The target is a phasin domain-containing protein from Roseomonas.

Target sequence: MSSSSFTDTLPTPGMFHELLTPGCKVMLQAAQEGNRAIHDAIRCEMRIAMDAQQQVGTALQKLHTSPEAGQLPQIQSNITLAILHSLELRARNMLDLAERLQNTGIRMLTMTTAGASVQPTEQ

Starting binder sequence: MSSETIAGLRARRRFYASVLEGYESFHEAVARSDDVSEEVRELARRKLREIDEARADLDELRRLT

The predicted pose of the binder on its target:
């Protein structure tokens, strides 16, 4: 079937299964660390979303209970800070994920090149 | 709210799903392999169950965002 497009050009863990030999524990460990890294990133993003909803809800409750116009700038500031904090946390989550996936990818590529799976030419 | 934010969230969820699919393919190959110990095959099967859990979490993330 078609084997040329995305799956052939993207570095996926499936590309390394041809190098499964008895005792290749480093490759297995790298794949398992990558699997954990992506799951951790998903769960972290869930926590960020729930925390942001709670922080905005708290600020809106203060708006409901504090009708004085003098309190509005503080409430607006609290909402803005919650949004900025959420953006910061999402950026940190993506950087952590990228670092972890890069580390696992380097380990997988090291095992691939050591296994002599070099593609010589396109001809 | 914003269509750009929604598009960005969908792209990130597709990325997570794509990476999970890749790890699934790898661990399925390990689980079927005769060249590794049964302990290693069992570990791969455990990781496949963990991938199912990650997909459930990814579905929950879609509902939260």
């Amino acid at each position: 079937m078609s084997s040329s497009s995305f799956t052939d050009t993207l570095p996926t863990p499936g590309m390394f299964h041809e190098l499964l030999t008895p005792g290749c524990k480093v490759m297995l460990q790298a794949a398992q660390e990558g699997n954990r890294a992506i799951h951790d990133a998903i769960r972290c993003e869930m926590r960020i979303a729930m925390d942001a909803q709670q922080q905005v809800g708290t600020a809106l409750q203060k708006l409901h209970t504090s009708p004085e116009a003098g309190q509005l700038p503080q409430i607006q500031s609290n909402i803005t800070l919650a949004i900025l904090h959420s953006l910061e946390l999402r950026a940190r989550n993506m950087l952590d994920l990228a670092e972890r996936l890069q580390n696992t990818g380097i380990r997988m590529l090291t095992m691939t090149t050591a296994g002599a799976s070099v593609q010589p030419t396109e001809q | 709210m914003s269509s750009e934010t929604i598009a960005g969230l969908r792209a990130r969820r597709r990325f997570y799903a794509s990476v999970l699919e890749g790890y699934e393919s790898f661990h399925e190959a390990v689980a079927r392999s005769d060249d590794v110990s049964e302990e290693v095959r069992e570990l791969a099967r455990r990781k496949l169950r963990e991938i199912d859990e990650a997909r459930a979490d990814l579905d929950e993330l879609r509902r939260l965002t």

All structures and binding effects here are computed rather than measured, and they may be mistaken.

## Variant 1: R46Q

Which direction does the affinity for the target move with R46Q?

Prediction: Upward. Neither Arg46 nor Gln46, in the binder's second helix, keeps a steady contact with the target. The gains appear on the first helix, where binder Phe15 now packs against target Leu97 and binder Tyr23 against target Leu101. Removing the positive charge may help indirectly, though the contacts do not show how. This variant becomes the parent sequence.

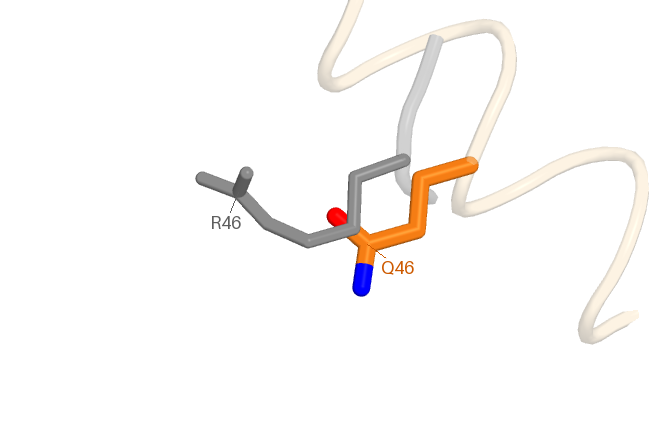
The R46Q swap, with the old side chain gray and the new one orange; target residues, blue in these close-ups, are too distant to be drawn here. In every panel, a dashed line is a polar contact in that particular model; the text counts only contacts that most of the models share.

## Variant 2: T5I, F26R, E53F

Is the variant with T5I, F26R and E53F worse at binding than the parent sequence?

Prediction: Yes, far worse, with no reliable bound arrangement. In the parent, binder Thr5 has no steady contact and Glu53 only grazes target His39, but Phe26, in the first helix, rests on target Met27, Leu28 and Ala31. Putting a charged arginine on that nonpolar patch is the likeliest cause, although the swaps are not tested separately.

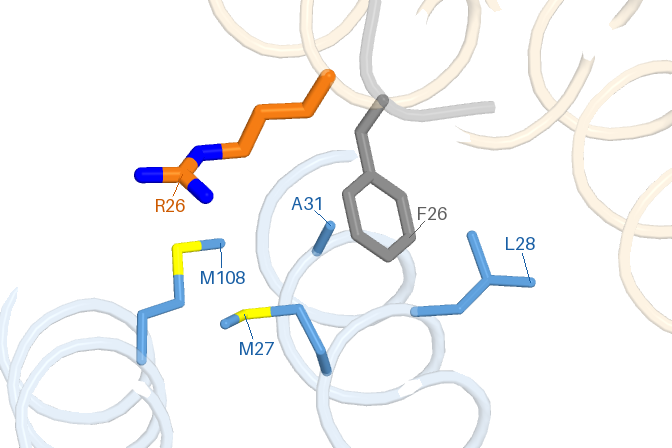
F26R beside target Met27, Leu28, Ala31 and Met108.

## Variant 3: A54L

Should A54L be considered a gain-of-binding variant?

Prediction: No, it loses a great deal of binding. Binder Ala54, in the second helix, packs against target His39, and with leucine the complex cannot be modelled with confidence. The helices probably approach so closely here that a methyl group fits while a larger, branched side chain pushes them apart.

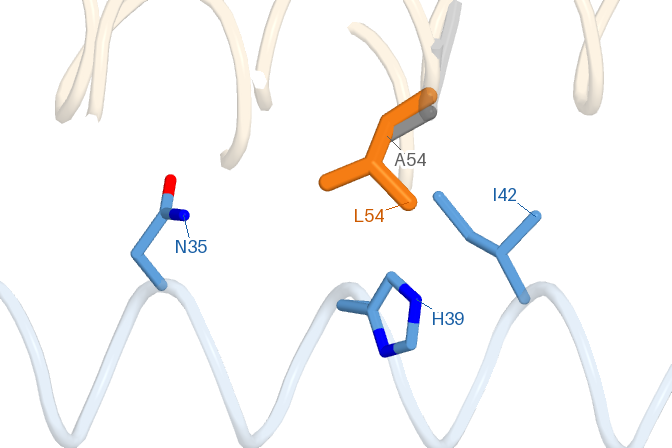
A54L with target Asn35, His39 and Ile42.

## Variant 4: V36Y

If we swap in V36Y, does the binder hold onto the target any differently?

Prediction: Not really; it holds about as before. Val36, in the loop between the binder's helices, has no steady contact in the parent, whereas tyrosine reaches target Cys24. The loop evidently has room for a ring, but this peripheral contact seems to add little. The parent keeps valine.

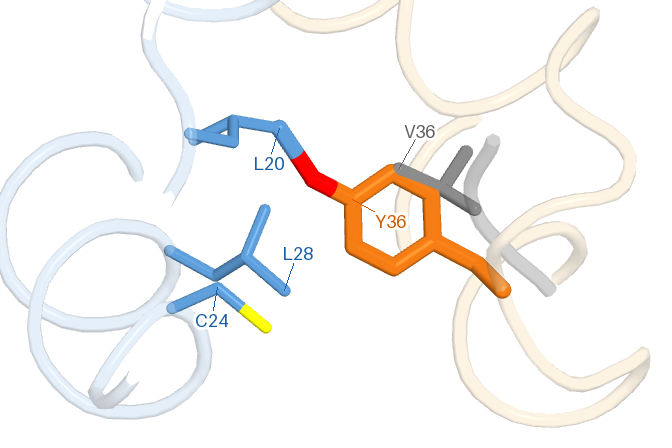
V36Y near target Leu20, Cys24 and Leu28.

## Variant 5: L61P

Say what L61P does to the interaction with the target.

Prediction: It loosens the interaction severely, leaving no dependable pose. Binder Leu61, late in the second helix, lies against target Glu45 and Met46. Proline has less reach and lacks the backbone NH needed for helical hydrogen bonding, so it probably costs both the packing and the local helix shape.

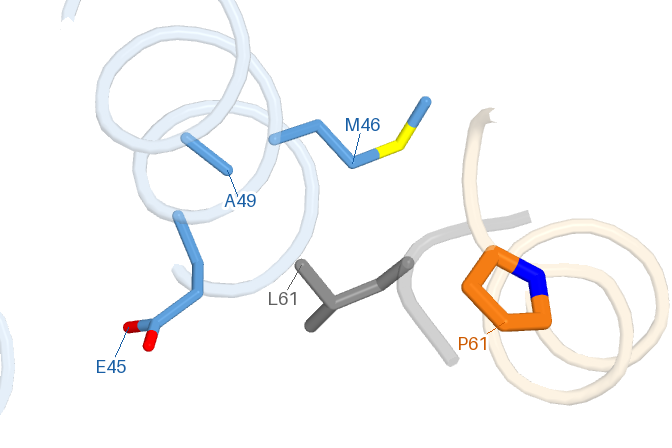
L61P laid onto the parent's pose, with target Glu45, Met46 and Ala49.

## Variant 6: L9V

Would L9V strengthen how the binder grips the target?

Prediction: No, binding stays roughly where it was. Binder Leu9, early in the first helix, packs against target Arg90, which the shorter valine only brushes. That contact appears to contribute little in this parent, and the swap is not kept.

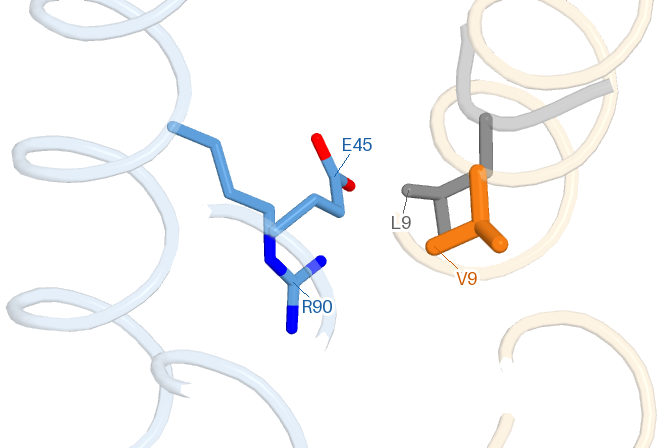
L9V with target Glu45 and Arg90.

## Variant 7: R12K

Which way does the affinity move with R12K?

Prediction: Downward. Binder Arg12, in the first helix, forms a salt bridge with target Glu45 and packs on Arg90 and Met94. It also hydrogen-bonds to the backbone of target Arg90, despite their like charges. Lysine keeps the salt bridge and the Met94 contact but loses hold of Arg90. Nearby, binder Phe15 leaves target Met94 and Leu97, and binder Tyr16 loses its hydrogen bond to Glu45. Charge alone seems insufficient: arginine's broad guanidinium group can engage several partners at once and may steady this whole cluster.

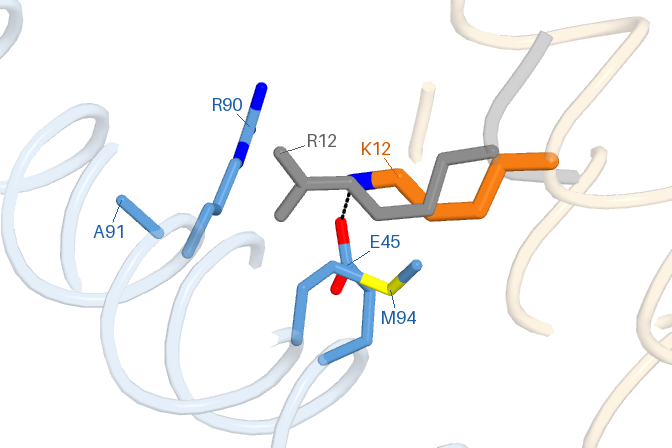
R12K among target Glu45, Arg90, Ala91 and Met94.

## Variant 8: Y23W

Is the Y23W variant a poorer binder than the parent sequence?

Prediction: Yes, much poorer, and its placement on the target becomes uncertain. Binder Tyr23, midway along the first helix, fits against target Ala31, Gly34 and Leu101. Small residues such as alanine and glycine leave a shallow hollow on a helix where a ring can lie. Tryptophan's fused rings may be too wide for it.

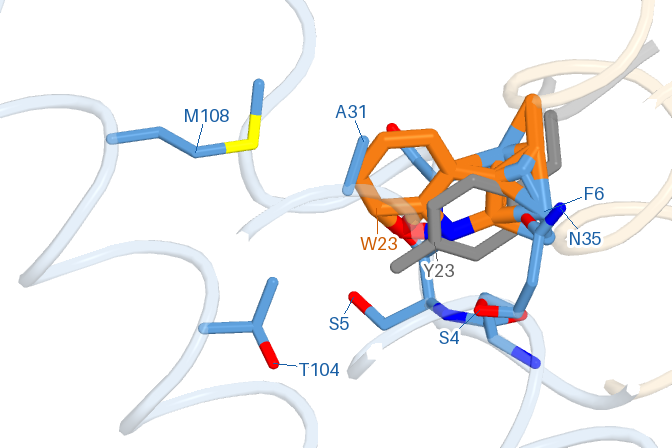
Y23W with target residues including Phe6, Ala31, Asn35, Thr104 and Met108.

## Variant 9: K47I

Does K47I count as a gain-of-binding variant?

Prediction: Yes, it gains binding. In the second helix, binder Lys47 packs only on target Gln32, while isoleucine also reaches Leu28, a natural partner for a nonpolar side chain. The pose shifts as well. Binder Tyr16 picks up target Ala41, binder Phe26 meets target Phe16, and binder Glu39 forms a salt bridge with target Lys25. In exchange, binder Phe15 gives up target Met94 and Leu97, and binder Tyr23 gives up Leu101. The benefit probably reflects both the new packing and the reseating. This variant is the new parent sequence.

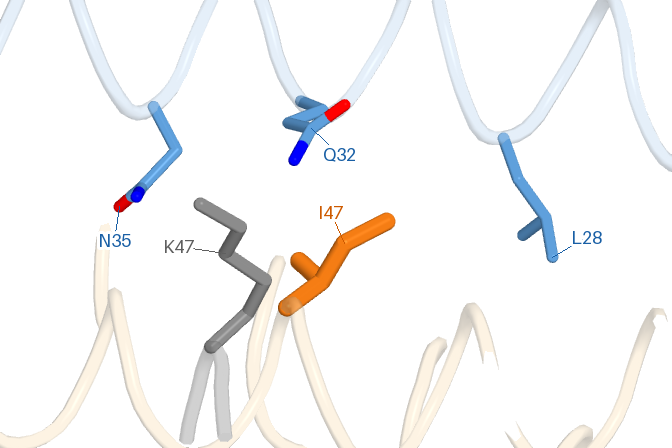
K47I beside target Leu28, Gln32 and Asn35.

## Variant 10: E60W

With E60W swapped in, does the binder hold onto the target any differently?

Prediction: Yes, its hold weakens. Binder Glu60, near the end of the second helix, packs on target Met46, and tryptophan adds Met50. Binder Leu9 and Arg12 also gain contact with target Arg90. However, binder Leu61 loses target Ile42, Leu64 loses Met46, and Phe26 loses Phe16. The bulky ring seems to win its contact by unsettling more useful packing.

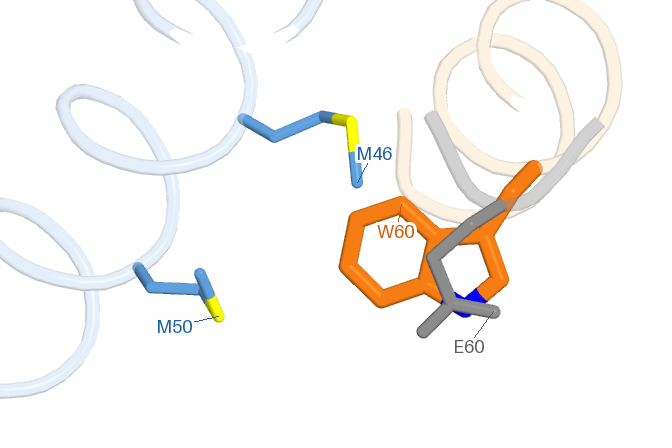
E60W against target Met46 and Met50.

## Variant 11: E38D

Say what E38D does to the interaction.

Prediction: Nothing notable; the interaction holds. Position 38, at the start of the binder's second helix, has no steady target contact with either side chain. Shortening it while keeping the charge gives the target little to sense. Glu38 stays.

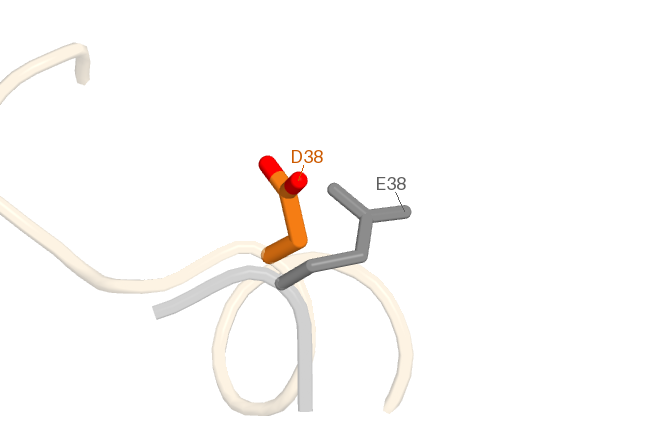
E38D, with no target residue near enough to be drawn.

## Variant 12: V30L

Would V30L strengthen the binder's grip?

Prediction: No, it weakens the grip. Binder Val30, late in the first helix, touches target Phe16 and Leu28, but leucine keeps only Leu28. Binder Phe26 also loses target Leu28, and the hydrogen bond from binder Tyr16 to target Glu45 disappears. Both side chains are nonpolar, so shape is the likely issue, with compact valine fitting better beside Phe26.

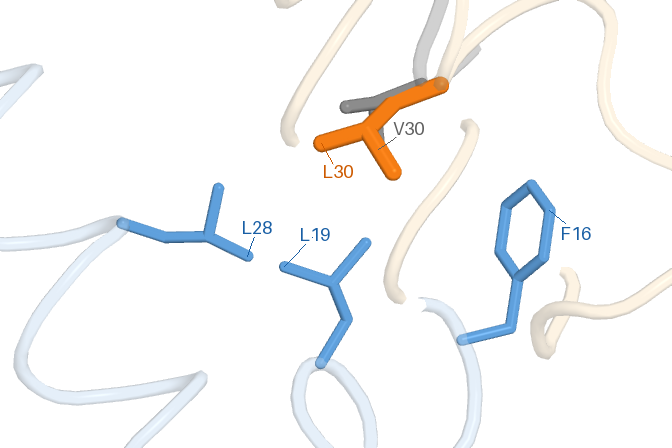
V30L with target Phe16, Leu19 and Leu28.

## Variant 13: Q46N

In which direction does Q46N move the affinity?

Prediction: Nowhere; it stays about level. In the current parent, binder Gln46 only skims target Gln32 and Arg36, and the shorter asparagine makes no steady contact. Either neutral amide serves, suggesting that the earlier gain here owes more to removing arginine than to a specific glutamine contact. Gln46 remains.

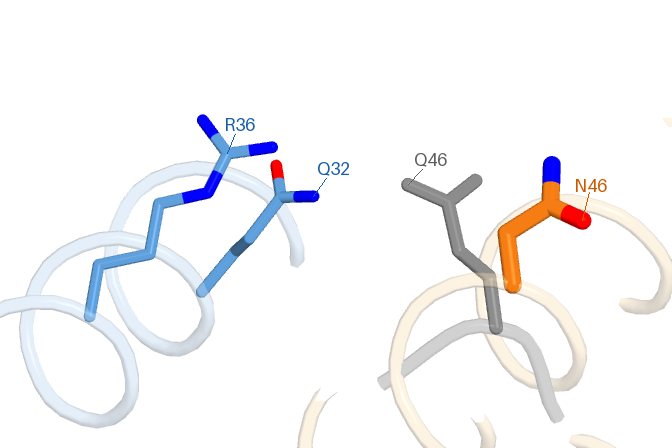
Q46N near target Gln32 and Arg36.

## Variant 14: L20V

Is the L20V variant worse at binding than the parent sequence?

Prediction: Yes, by a wide margin, and no trustworthy pose emerges. Binder Leu20, in the first helix, packs against target Ile38 in the middle of the interface. Valine is shorter and less favorable in a helix, so it may leave a gap where close nonpolar packing is needed. The same swap is harmless at binder position 9, which shows how much location matters.

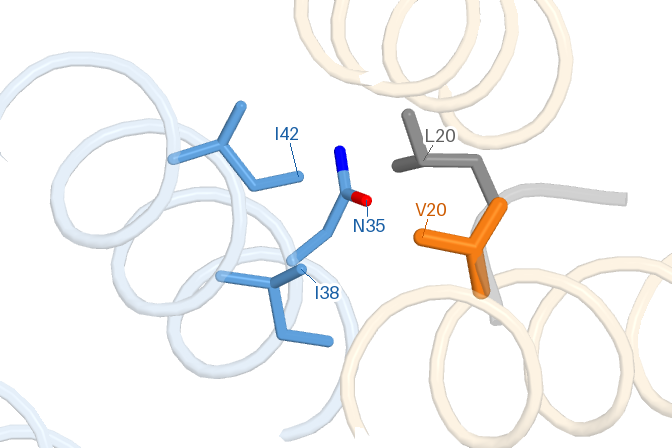
L20V with target Asn35, Ile38 and Ile42.

## Variant 15: V30A, E50R, L58T

Should the combination of V30A, E50R and L58T be considered a gain of binding?

Prediction: No, it loses binding heavily and has no convincing bound structure. In the parent, binder Val30 packs on target Phe16 and Leu28, and binder Leu58 on target Ile42. Between them, Glu50 in the second helix hydrogen-bonds to target Gln32 and forms a salt bridge with Arg36. Alanine and threonine offer less nonpolar surface, while arginine would face a like charge. Any of these could contribute to the loss.

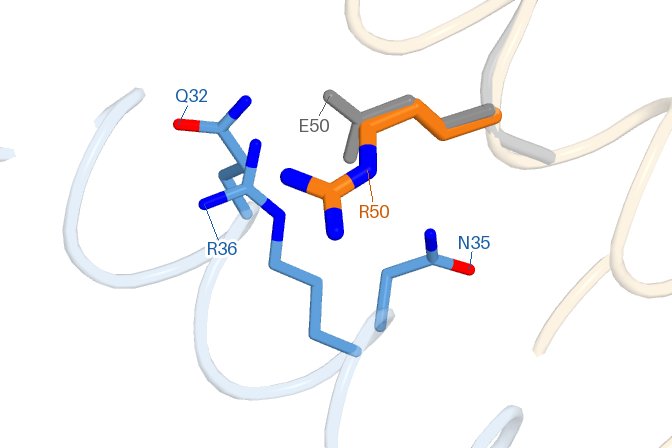
E50R laid onto the parent's pose, with target Gln32, Asn35 and Arg36.

## Variant 16: V30T, I47V, I51V

If we swap in V30T, I47V and I51V, does the binder hold on any differently?

Prediction: Yes, it loses much of its hold. Binder Thr30, similar to valine in shape but polar, keeps neither target Phe16 nor Leu28. Binder Val47 retains target Gln32 but falls short of Leu28, which binder Phe26 also loses. Binder position 51 barely reaches target Asn35 before or after. No single swap can be blamed, but the shared retreat from target Leu28 suggests that this patch matters.

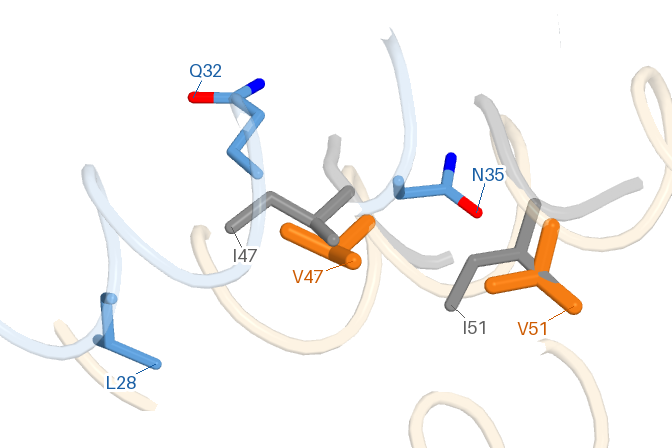
I47V and I51V beside target Leu28, Gln32 and Asn35.

## Variant 17: F26L, E39L, L61F

Say what F26L, E39L and L61F together do to the interaction.

Prediction: They loosen it greatly, and the docking becomes unreliable. Binder Phe26 gives up the ring that packs on target Phe16 and Leu28. Leucine cannot replace the salt bridge from binder Glu39 to target Lys25, and phenylalanine may crowd the site where binder Leu61 meets target Ile42, Glu45 and Met46. All are plausible costs, and their shares are unknown.

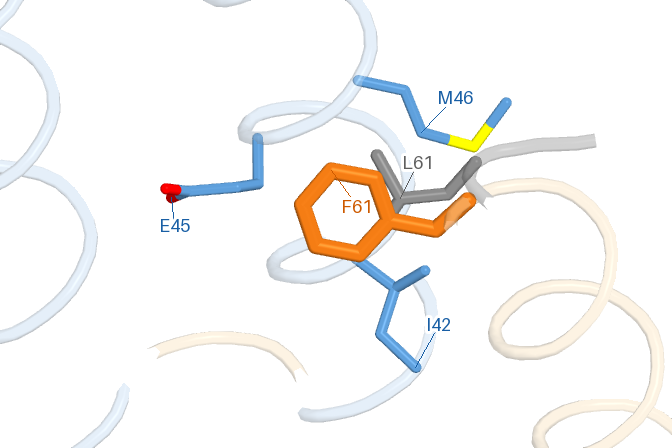
L61F with target Ile42, Glu45 and Met46.

## Variant 18: D35H, L58I, L61H

Would D35H, L58I and L61H strengthen how the binder grips the target?

Prediction: No, they weaken the grip sharply, with no well-defined complex. Binder Asp35, in the loop, only grazes target Gly14 and His17, whereas binder Leu58 and Leu61 both pack on target Ile42. Isoleucine branches closer to the backbone, and histidine brings a polar ring to a largely nonpolar site. The two helix swaps are the stronger suspects, though neither is isolated.

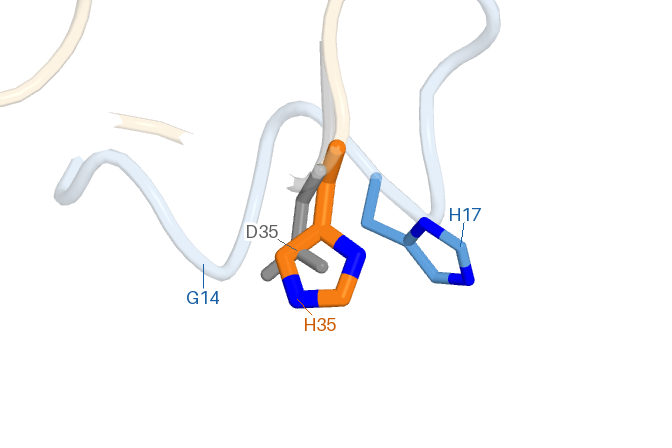
D35H laid onto the parent's pose, with target Gly14 and His17.

## Variant 19: L9F, G22A, H27Y

Which direction does the affinity move with L9F, G22A and H27Y?

Prediction: Upward. All three lie in the binder's first helix. Phe9 packs on target Arg90, where Leu9 has no steady contact in this parent. Ala22 reaches target Leu10, which glycine does not, and alanine also favors a helix. His27 only brushes target Leu28 and Ala31, but Tyr27 packs on both and on Asn35, and hydrogen-bonds to Asn35 and to the backbone of Ala31 and Gln32. Binder Phe15 and Tyr16 also gain target Met94, and binder Val19 gains Leu10. Tyr27 shows the richest change, but the credit belongs to the set, which is carried forward.

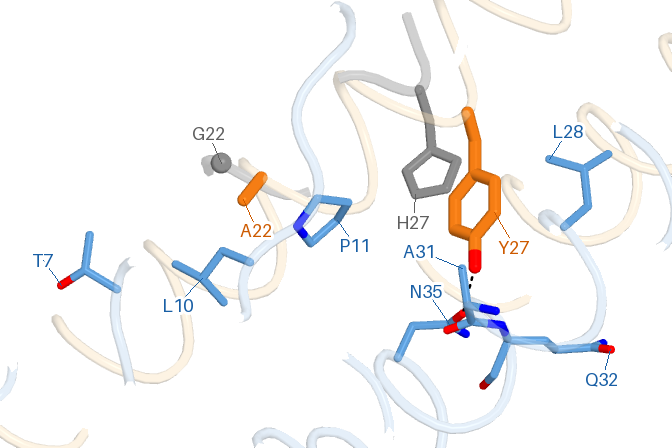
H27Y and G22A with target residues including Leu10, Leu28, Ala31, Gln32 and Asn35.

## What the target favors

The best design is variant 19, which carries L9F, G22A, H27Y, R46Q and K47I. It is predicted to bind far better than the starting design, with a confidently modelled interface.

Final binder sequence: MSSETIAGFRARRRFYASVLEAYESFYEAVARSDDVSEEVRELARQILREIDEARADLDELRRLT

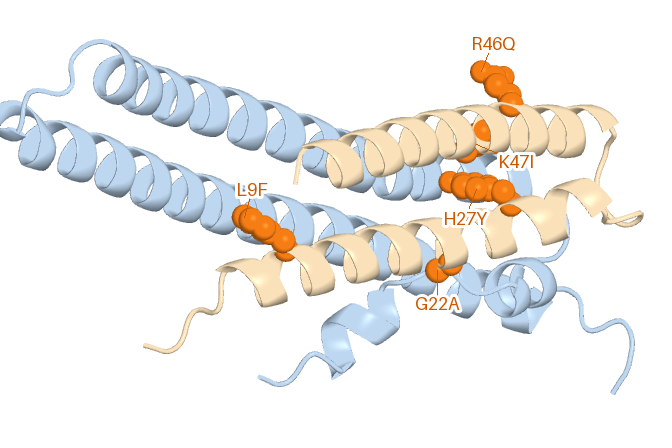
The final complex, with the target pale blue, the binder pale orange and the side chains that differ from the start as orange spheres.

The predictions favor closely fitted nonpolar side chains along the target helix running from Leu28 to Met46. Around target Phe16 and Leu28, that means Phe26, a compact Val30 and a nonpolar Ile47 on the binder. Target Ala31 to Asn35 suits Tyr23 and Tyr27, the latter adding hydrogen bonds. Further along, binder Leu20 covers target Ile38, a small Ala54 faces His39, and Leu58 and Leu61 meet Ile42.

Among polar contacts, the predictions favor arginine over lysine at binder position 12, opposite target Glu45, with Tyr16 bonding to the same glutamate. Binder Glu39 and Glu50 complement target Lys25 and Arg36, though neither is tested alone. A neutral amide is preferred at binder position 46, while positions 9, 36 and 38 tolerate the single swaps tried.

The modelling argues against extra bulk at binder positions 23, 30, 54 and 60, a shorter side chain at 20, and proline at 61. Less directly, it disfavors polar or charged residues on the nonpolar patches. An added contact appears worthwhile only when the interface as a whole still fits.